Researcher: The target is CO weal-nitrogenase from Vibrio, possibly just one domain of it: MGSVDYRTSSLFEKNEYQDRDKEQNEEMLDRIISHIDKGGANAFWEQFKQKAEQMRANQGHIPDAQYLLHSNVYYIRDFLEAHNDQQGLDLLDKLESDCF

The starting nanobody is: DVQLVESGGGLVQPGGSLRLSCAASGDTSGIQNMGWYRQAPGKQRELVATIFDNGGTYYADSVKGRFTISRDNAKNTVYLQMNSLRPEDTAVYYCNAHAMLDEGDQYDYWGQGTLVTVSS

Folding the sequences together gives this model.
Amino acid sequence: MGSVDYRTSSLFEKNEYQDRDKEQNEEMLDRIISHIDKGGANAFWEQFKQKAEQMRANQGHIPDAQYLLHSNVYYIRDFLEAHNDQQGLDLLDKLESDCF
Amino acid sequence: DVQLVESGGGLVQPGGSLRLSCAASGDTSGIQNMGWYRQAPGKQRELVATIFDNGGTYYADSVKGRFTISRDNAKNTVYLQMNSLRPEDTAVYYCNAHAMLDEGDQYDYWGQGTLVTVSS
């Protein structure tokens, strides 16, 4: 049974949570963009995709995926429902609980 | 349309505190979130803090633990409490409101900015 270094354990837990949250927010963003690319986009979702592209290029005013998703959570939920994307809805619920 | 008016900027010594205010007026019903950005000379405008419709908050890493954003919905006013100020916090601070328009279009409203100077 291994011992846990207090200093190392604390730093490890913090980094693991940050990496997990970032990964899940990026996963949701990719999922939404996939739906947009398959068609049915409107002015809102075209702007959303453009903002995501700018954010990933370190351009514009949006710092990361969590910010973009949080500011649009109501519209994202409606979008996932319209696409019958239950896995997406489950992930959104988790993001709202953990990050939003 | 939405109008944003910032106040509370000024000159303060390192380690000091300031409280910025941003009052929103006009058709505020479409606002989804409000926040603060800052721009130092020769640098790009950067996010400082945001408060979302659901009450959650977002902070830039550089201000976490020192700055606190809050909202008074009755006054349509957002505050930024800035503690333990450092020279690198010197910037013009802009209030931002992100709004949903007709047909799902989005728009960002900006205030005129208020100068914060942190210097000995």

Modeller: All structures and binding effects here are model predictions, with no experiment behind them.

Researcher: Numbering each chain sequentially, the first round puts serine in place of the binder's Phe52, in CDR2. What happens?

Modeller: It is expected to hurt. Neither version docks convincingly, so contacts cannot explain why. The starting design remains the incumbent.

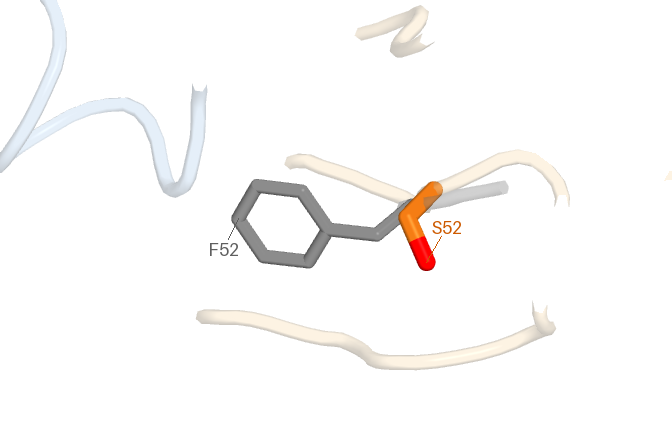
Serine replacing Phe52, with the old binder overlaid on the new pose and no target residue near enough to draw; close-ups show old side chains gray, new ones orange and target residues blue. Only one of the repeated predictions is pictured each time, with dashes for its possible hydrogen bonds; the description keeps to bonds found in a majority of the models.

Researcher: What about aspartate in place of Asn54, also in CDR2?

Modeller: The modelled interface improves, and this becomes the incumbent. A credible pose appears, with Asp54 lying against the target's His70 and hydrogen bonding to it. A carboxylate is a good acceptor for a histidine's ring NH, which may help settle the loop.

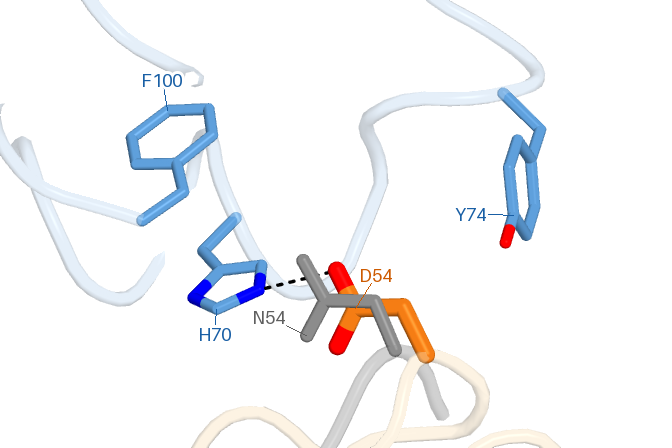
Aspartate replacing Asn54, near the target's His70, Tyr74 and Phe100.

Researcher: And glutamine in place of Phe52, with tyrosine in place of Gln106 in CDR3?

Modeller: The pair scores far below the incumbent. Phe52 rests against the target's Tyr67, His70 and Ser71, while Gln106 lies on its Phe44 and hydrogen bonds to its Lys51. The variant has no reliable pose, and either change could be responsible.

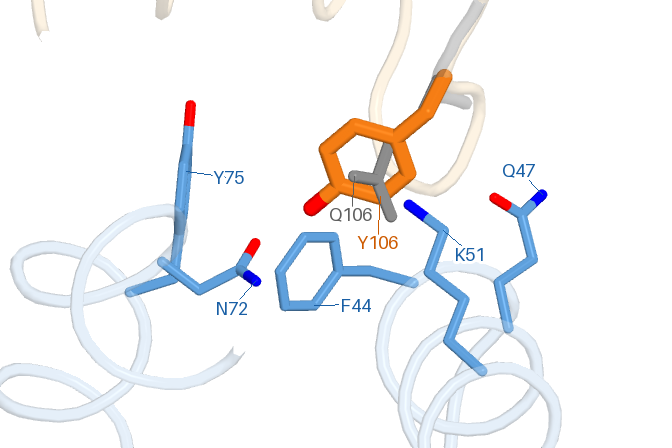
Tyrosine replacing Gln106, overlaid on the earlier pose beside the target's Phe44, Gln47, Lys51, Asn72 and Tyr75.

Researcher: Serine in place of Gly56, in CDR2?

Modeller: It scores about level, so the incumbent stays. Glycine only grazes the target's His70. Serine hydrogen bonds to it, but the binder's Asp54 loses its own bond there, so one partner seems simply to replace another.

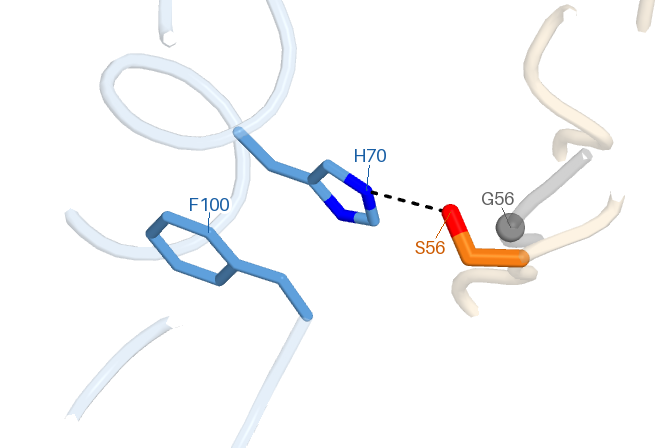
Serine replacing Gly56, near the target's His70 and Phe100.

Researcher: How does glutamine fare in place of Met100, in CDR3?

Modeller: The calculation disfavors it. Both side chains pack against the target's Phe44 and Tyr75, and the variant even adds hydrogen bonds to the target's Asn72 from the binder's Gln100 and Gln106. Perhaps those aromatic rings suit a greasy methionine better than an amide, which is costly to strip of water.

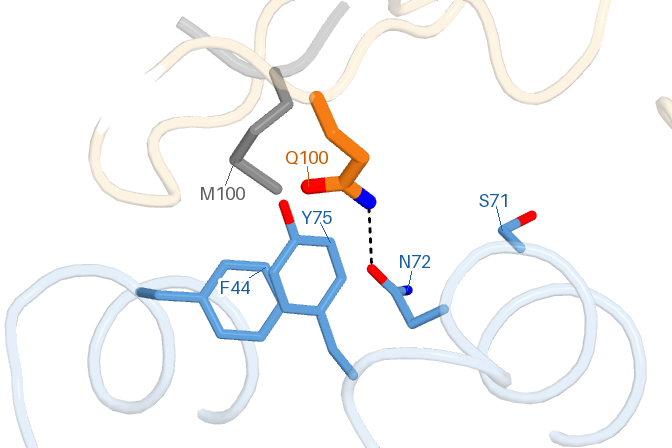
Glutamine replacing the binder's Met100, by the target's Phe44, Ser71, Asn72 and Tyr75.

Researcher: Suppose CDR2 takes asparagine in place of Phe52 and methionine in place of Tyr58.

Modeller: The modelled interface deteriorates sharply. In the incumbent, Tyr58 covers the target's Pro63, Asp64 and Tyr67 and hydrogen bonds to Asp64. The variant gives up that ring and the one facing His70, and its placement becomes uncertain. The two effects cannot be separated here.

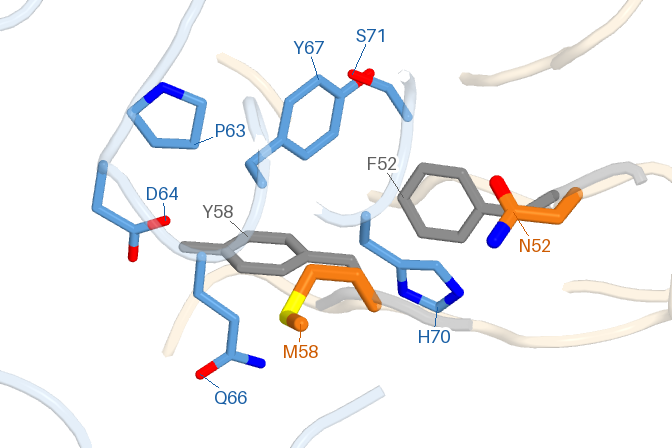
Methionine replacing Tyr58 and asparagine replacing Phe52, overlaid on the earlier pose by the target's Pro63, Asp64, Gln66, Tyr67, His70 and Ser71.

Researcher: What about just leucine in place of Phe52?

Modeller: That is expected to hurt, and no dependable pose remains. Leucine is hydrophobic too, but probably cannot match the flat face that phenylalanine offers the target's Tyr67 and His70.

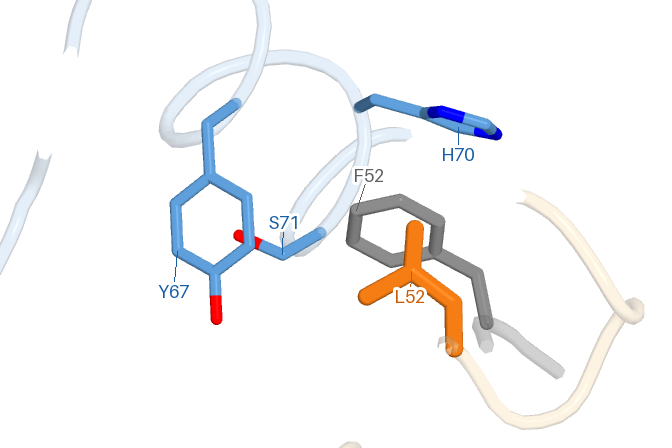
Leucine replacing Phe52, with the target's Tyr67, His70 and Ser71.

Researcher: Histidine in place of Gln106?

Modeller: It scores below the incumbent, and the docking is unresolved. Glutamine's flexible arm can lie along the target's Phe44 while its amide reaches Lys51. A stiffer ring may be unable to do both.

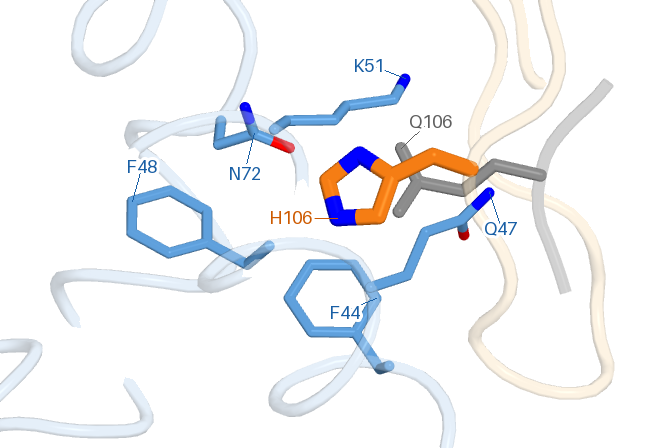
Histidine replacing Gln106, among the target's Phe44, Gln47, Phe48, Lys51 and Asn72.

Researcher: Next is methionine in place of Phe52, with leucine in place of Tyr58.

Modeller: The calculation strongly disfavors them, and finds no trustworthy pose. Both original rings touch the target's Tyr67, so nonpolar character alone seems insufficient on this patch.

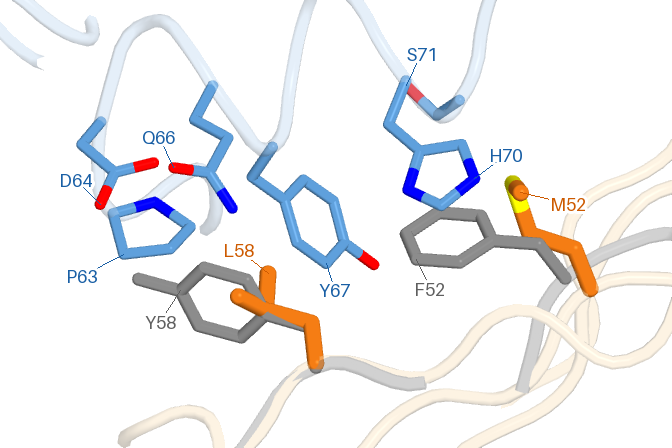
Leucine replacing Tyr58 and methionine replacing Phe52, overlaid on the earlier pose by the target's Pro63, Asp64, Gln66, Tyr67, His70 and Ser71.

Researcher: And leucine in place of Tyr58 by itself?

Modeller: The modelled interface deteriorates, though less than with the pair, suggesting that methionine at 52 adds its own cost. The pose is again uncertain. Leucine lacks both a hydroxyl for the target's Asp64 and a ring to spread over Pro63 and Tyr67.

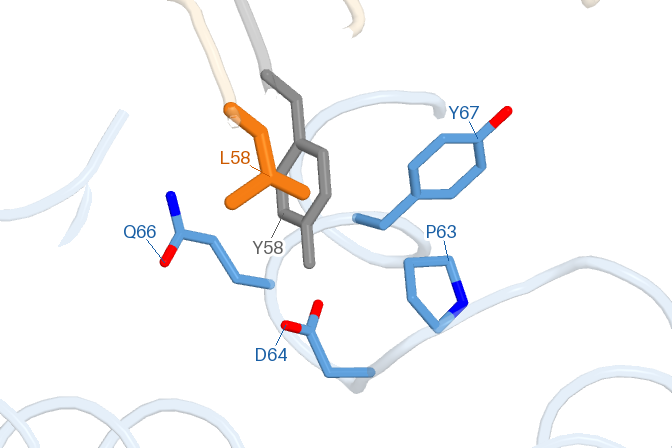
Leucine replacing Tyr58, beside the target's Pro63, Asp64, Gln66 and Tyr67.

Researcher: Valine in place of Phe52?

Modeller: It is expected to hurt badly, and yields no convincing complex. Short, branched valine presumably covers even less of the target's Tyr67, His70 and Ser71 than leucine does.

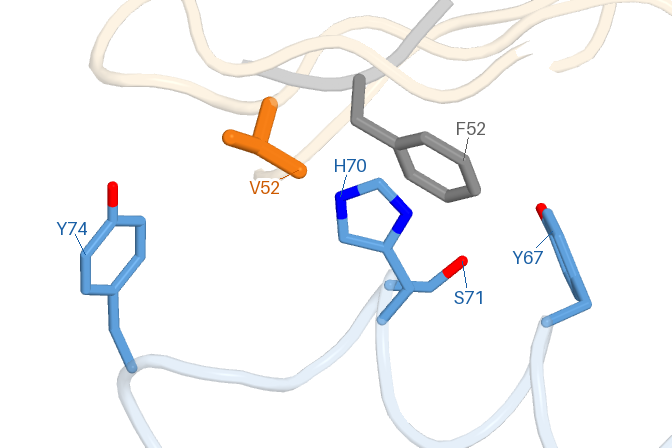
Valine replacing Phe52, near the target's Tyr67, His70, Ser71 and Tyr74.

Researcher: What if CDR3 gets glutamate in place of Met100 and arginine in place of Gln106?

Modeller: That scores far below the incumbent, with no settled pose. Glutamate would bring a charge against the target's Phe44 and Tyr75, and arginine would put a positive charge near its Lys51. Either could be costly.

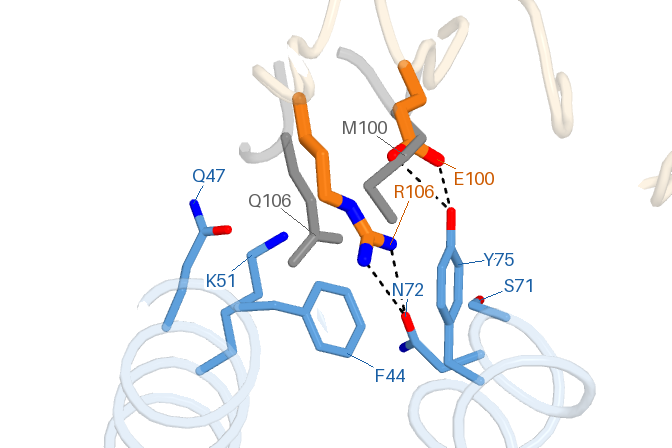
Arginine replacing Gln106 and glutamate replacing the binder's Met100, by the target's Phe44, Gln47, Lys51, Ser71, Asn72 and Tyr75.

Researcher: Asparagine in place of His98, in CDR3?

Modeller: The modelled interface improves greatly, making this the new incumbent. Old and new residues alike only brush the target's Lys51, though the binder's Gln106 gains a hydrogen bond to the target's Asn72. The smaller side chain may let the loop settle better. That bond also appears in the disfavored Gln100 variant, so contacts do not fully explain the gain.

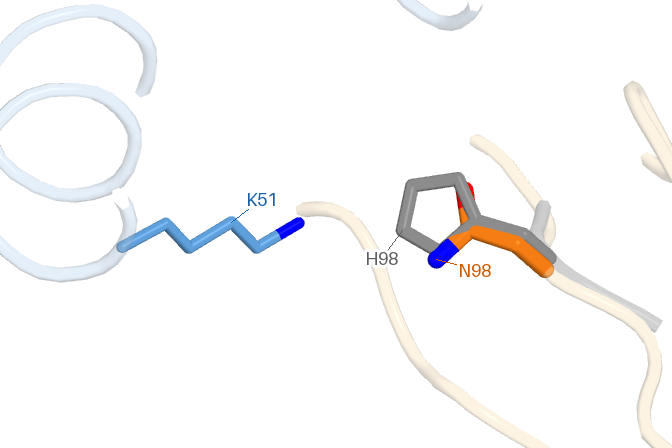
Asparagine replacing His98, near the target's Lys51.

Researcher: In the same loop, serine in place of Glu103 and glutamate in place of Asp105?

Modeller: The calculation favors the pair, and both carry forward. Position 103 skims the target's Ala43 either way. Asp105 hardly reaches the target's Ala43 and Gln47, whereas the longer glutamate packs against both. The binder's Asp54 also gains contact with the target's Tyr74. Extra reach is a plausible reason, but neither change is tested alone.

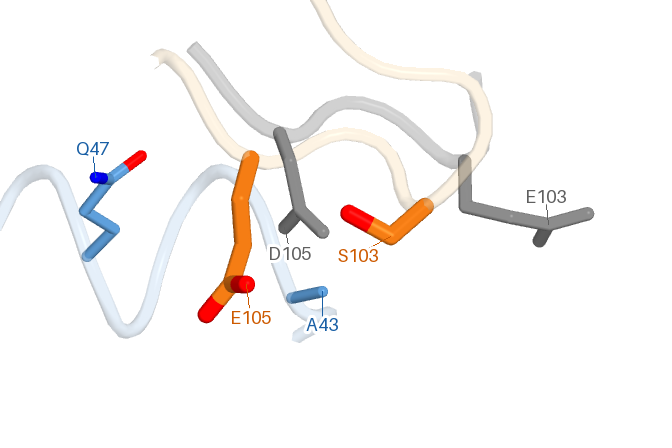
Glutamate replacing Asp105 and serine replacing Glu103, by the target's Ala43 and Gln47.

Researcher: Alanine in place of Thr57, in CDR2?

Modeller: It is expected neither to help nor to hurt, and is not kept. Threonine is only at the fringe of the target's His70 and alanine makes no lasting contact, so little seems at stake.

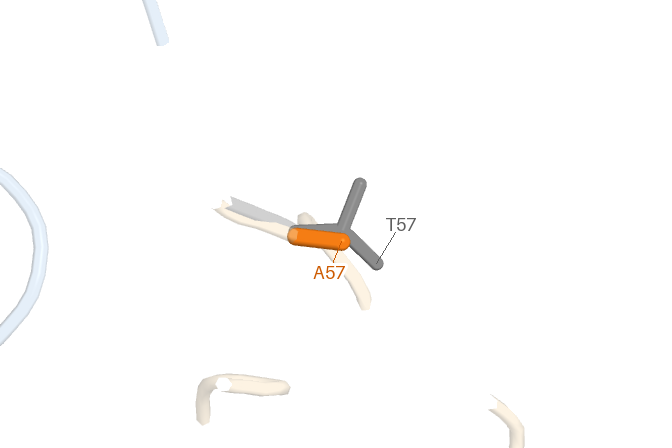
Alanine replacing Thr57, with no target residue near enough to draw.

Researcher: In CDR1, asparagine in place of Gln32 and proline in place of Asn33?

Modeller: They score about even with the incumbent, which stays. Gln32 packs against and hydrogen bonds to the target's Tyr75, while Asn32 bonds to the backbone of its Ser71 instead. Asn33 lightly touches Ser71, and proline grazes Tyr67 as well. The hydrogen bond to Tyr67 passes from the binder's Thr50 to its Tyr37, and Asp54 shifts its packing from the target's Tyr74 to His70. These exchanges apparently cancel.

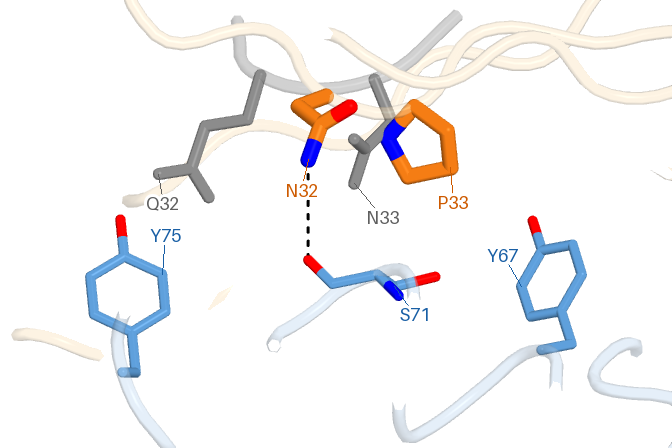
Asparagine replacing Gln32 and proline replacing Asn33, near the target's Tyr67, Ser71 and Tyr75.

Researcher: Which design comes out best overall?

Modeller: The one carrying Asp54, Asn98, Ser103 and Glu105. It scores far above the start, and its interface is confidently predicted: DVQLVESGGGLVQPGGSLRLSCAASGDTSGIQNMGWYRQAPGKQRELVATIFDDGGTYYADSVKGRFTISRDNAKNTVYLQMNSLRPEDTAVYYCNANAMLDSGEQYDYWGQGTLVTVSS

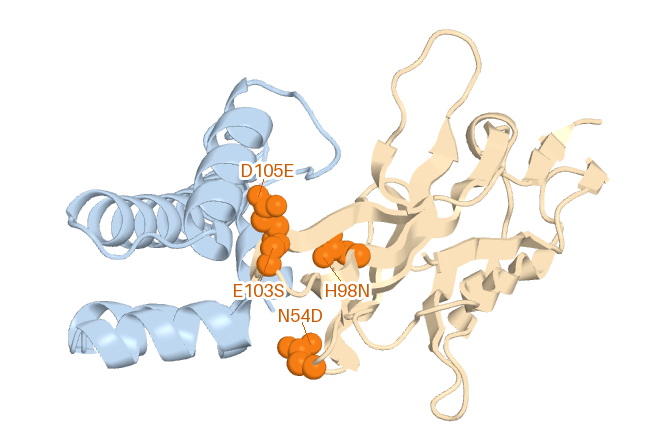
The final complex, with the target pale blue, the binder pale orange and side chains that differ from the start as orange spheres.

Researcher: So what does this target want from a binder?

Modeller: The predictions favor aromatic rings around its Tyr67: the binder's Phe52, which also meets His70 and Ser71, and Tyr58, which also covers Pro63 and bonds to Asp64. Aspartate is favored at 54, facing the target's His70.

In CDR3, they favor nonpolar Met100 against the target's Phe44 and Tyr75, and flexible Gln106 bonding to its Gln47, Lys51 and Asn72. Asparagine is preferred to histidine at 98, and Ser103 and Glu105 are favored as a pair. The binder's Gln32 meets the target's Tyr75, its Leu47 and Thr50 meet Tyr67, and its framework Tyr37 and Trp110 rest on His61.

The predictions argue against losing the ring at 52 or 58, putting a polar residue at 100, or replacing Gln106 with a ring or, less certainly, a positive charge. An extra hydrogen bond alone does not ensure a better predicted interface.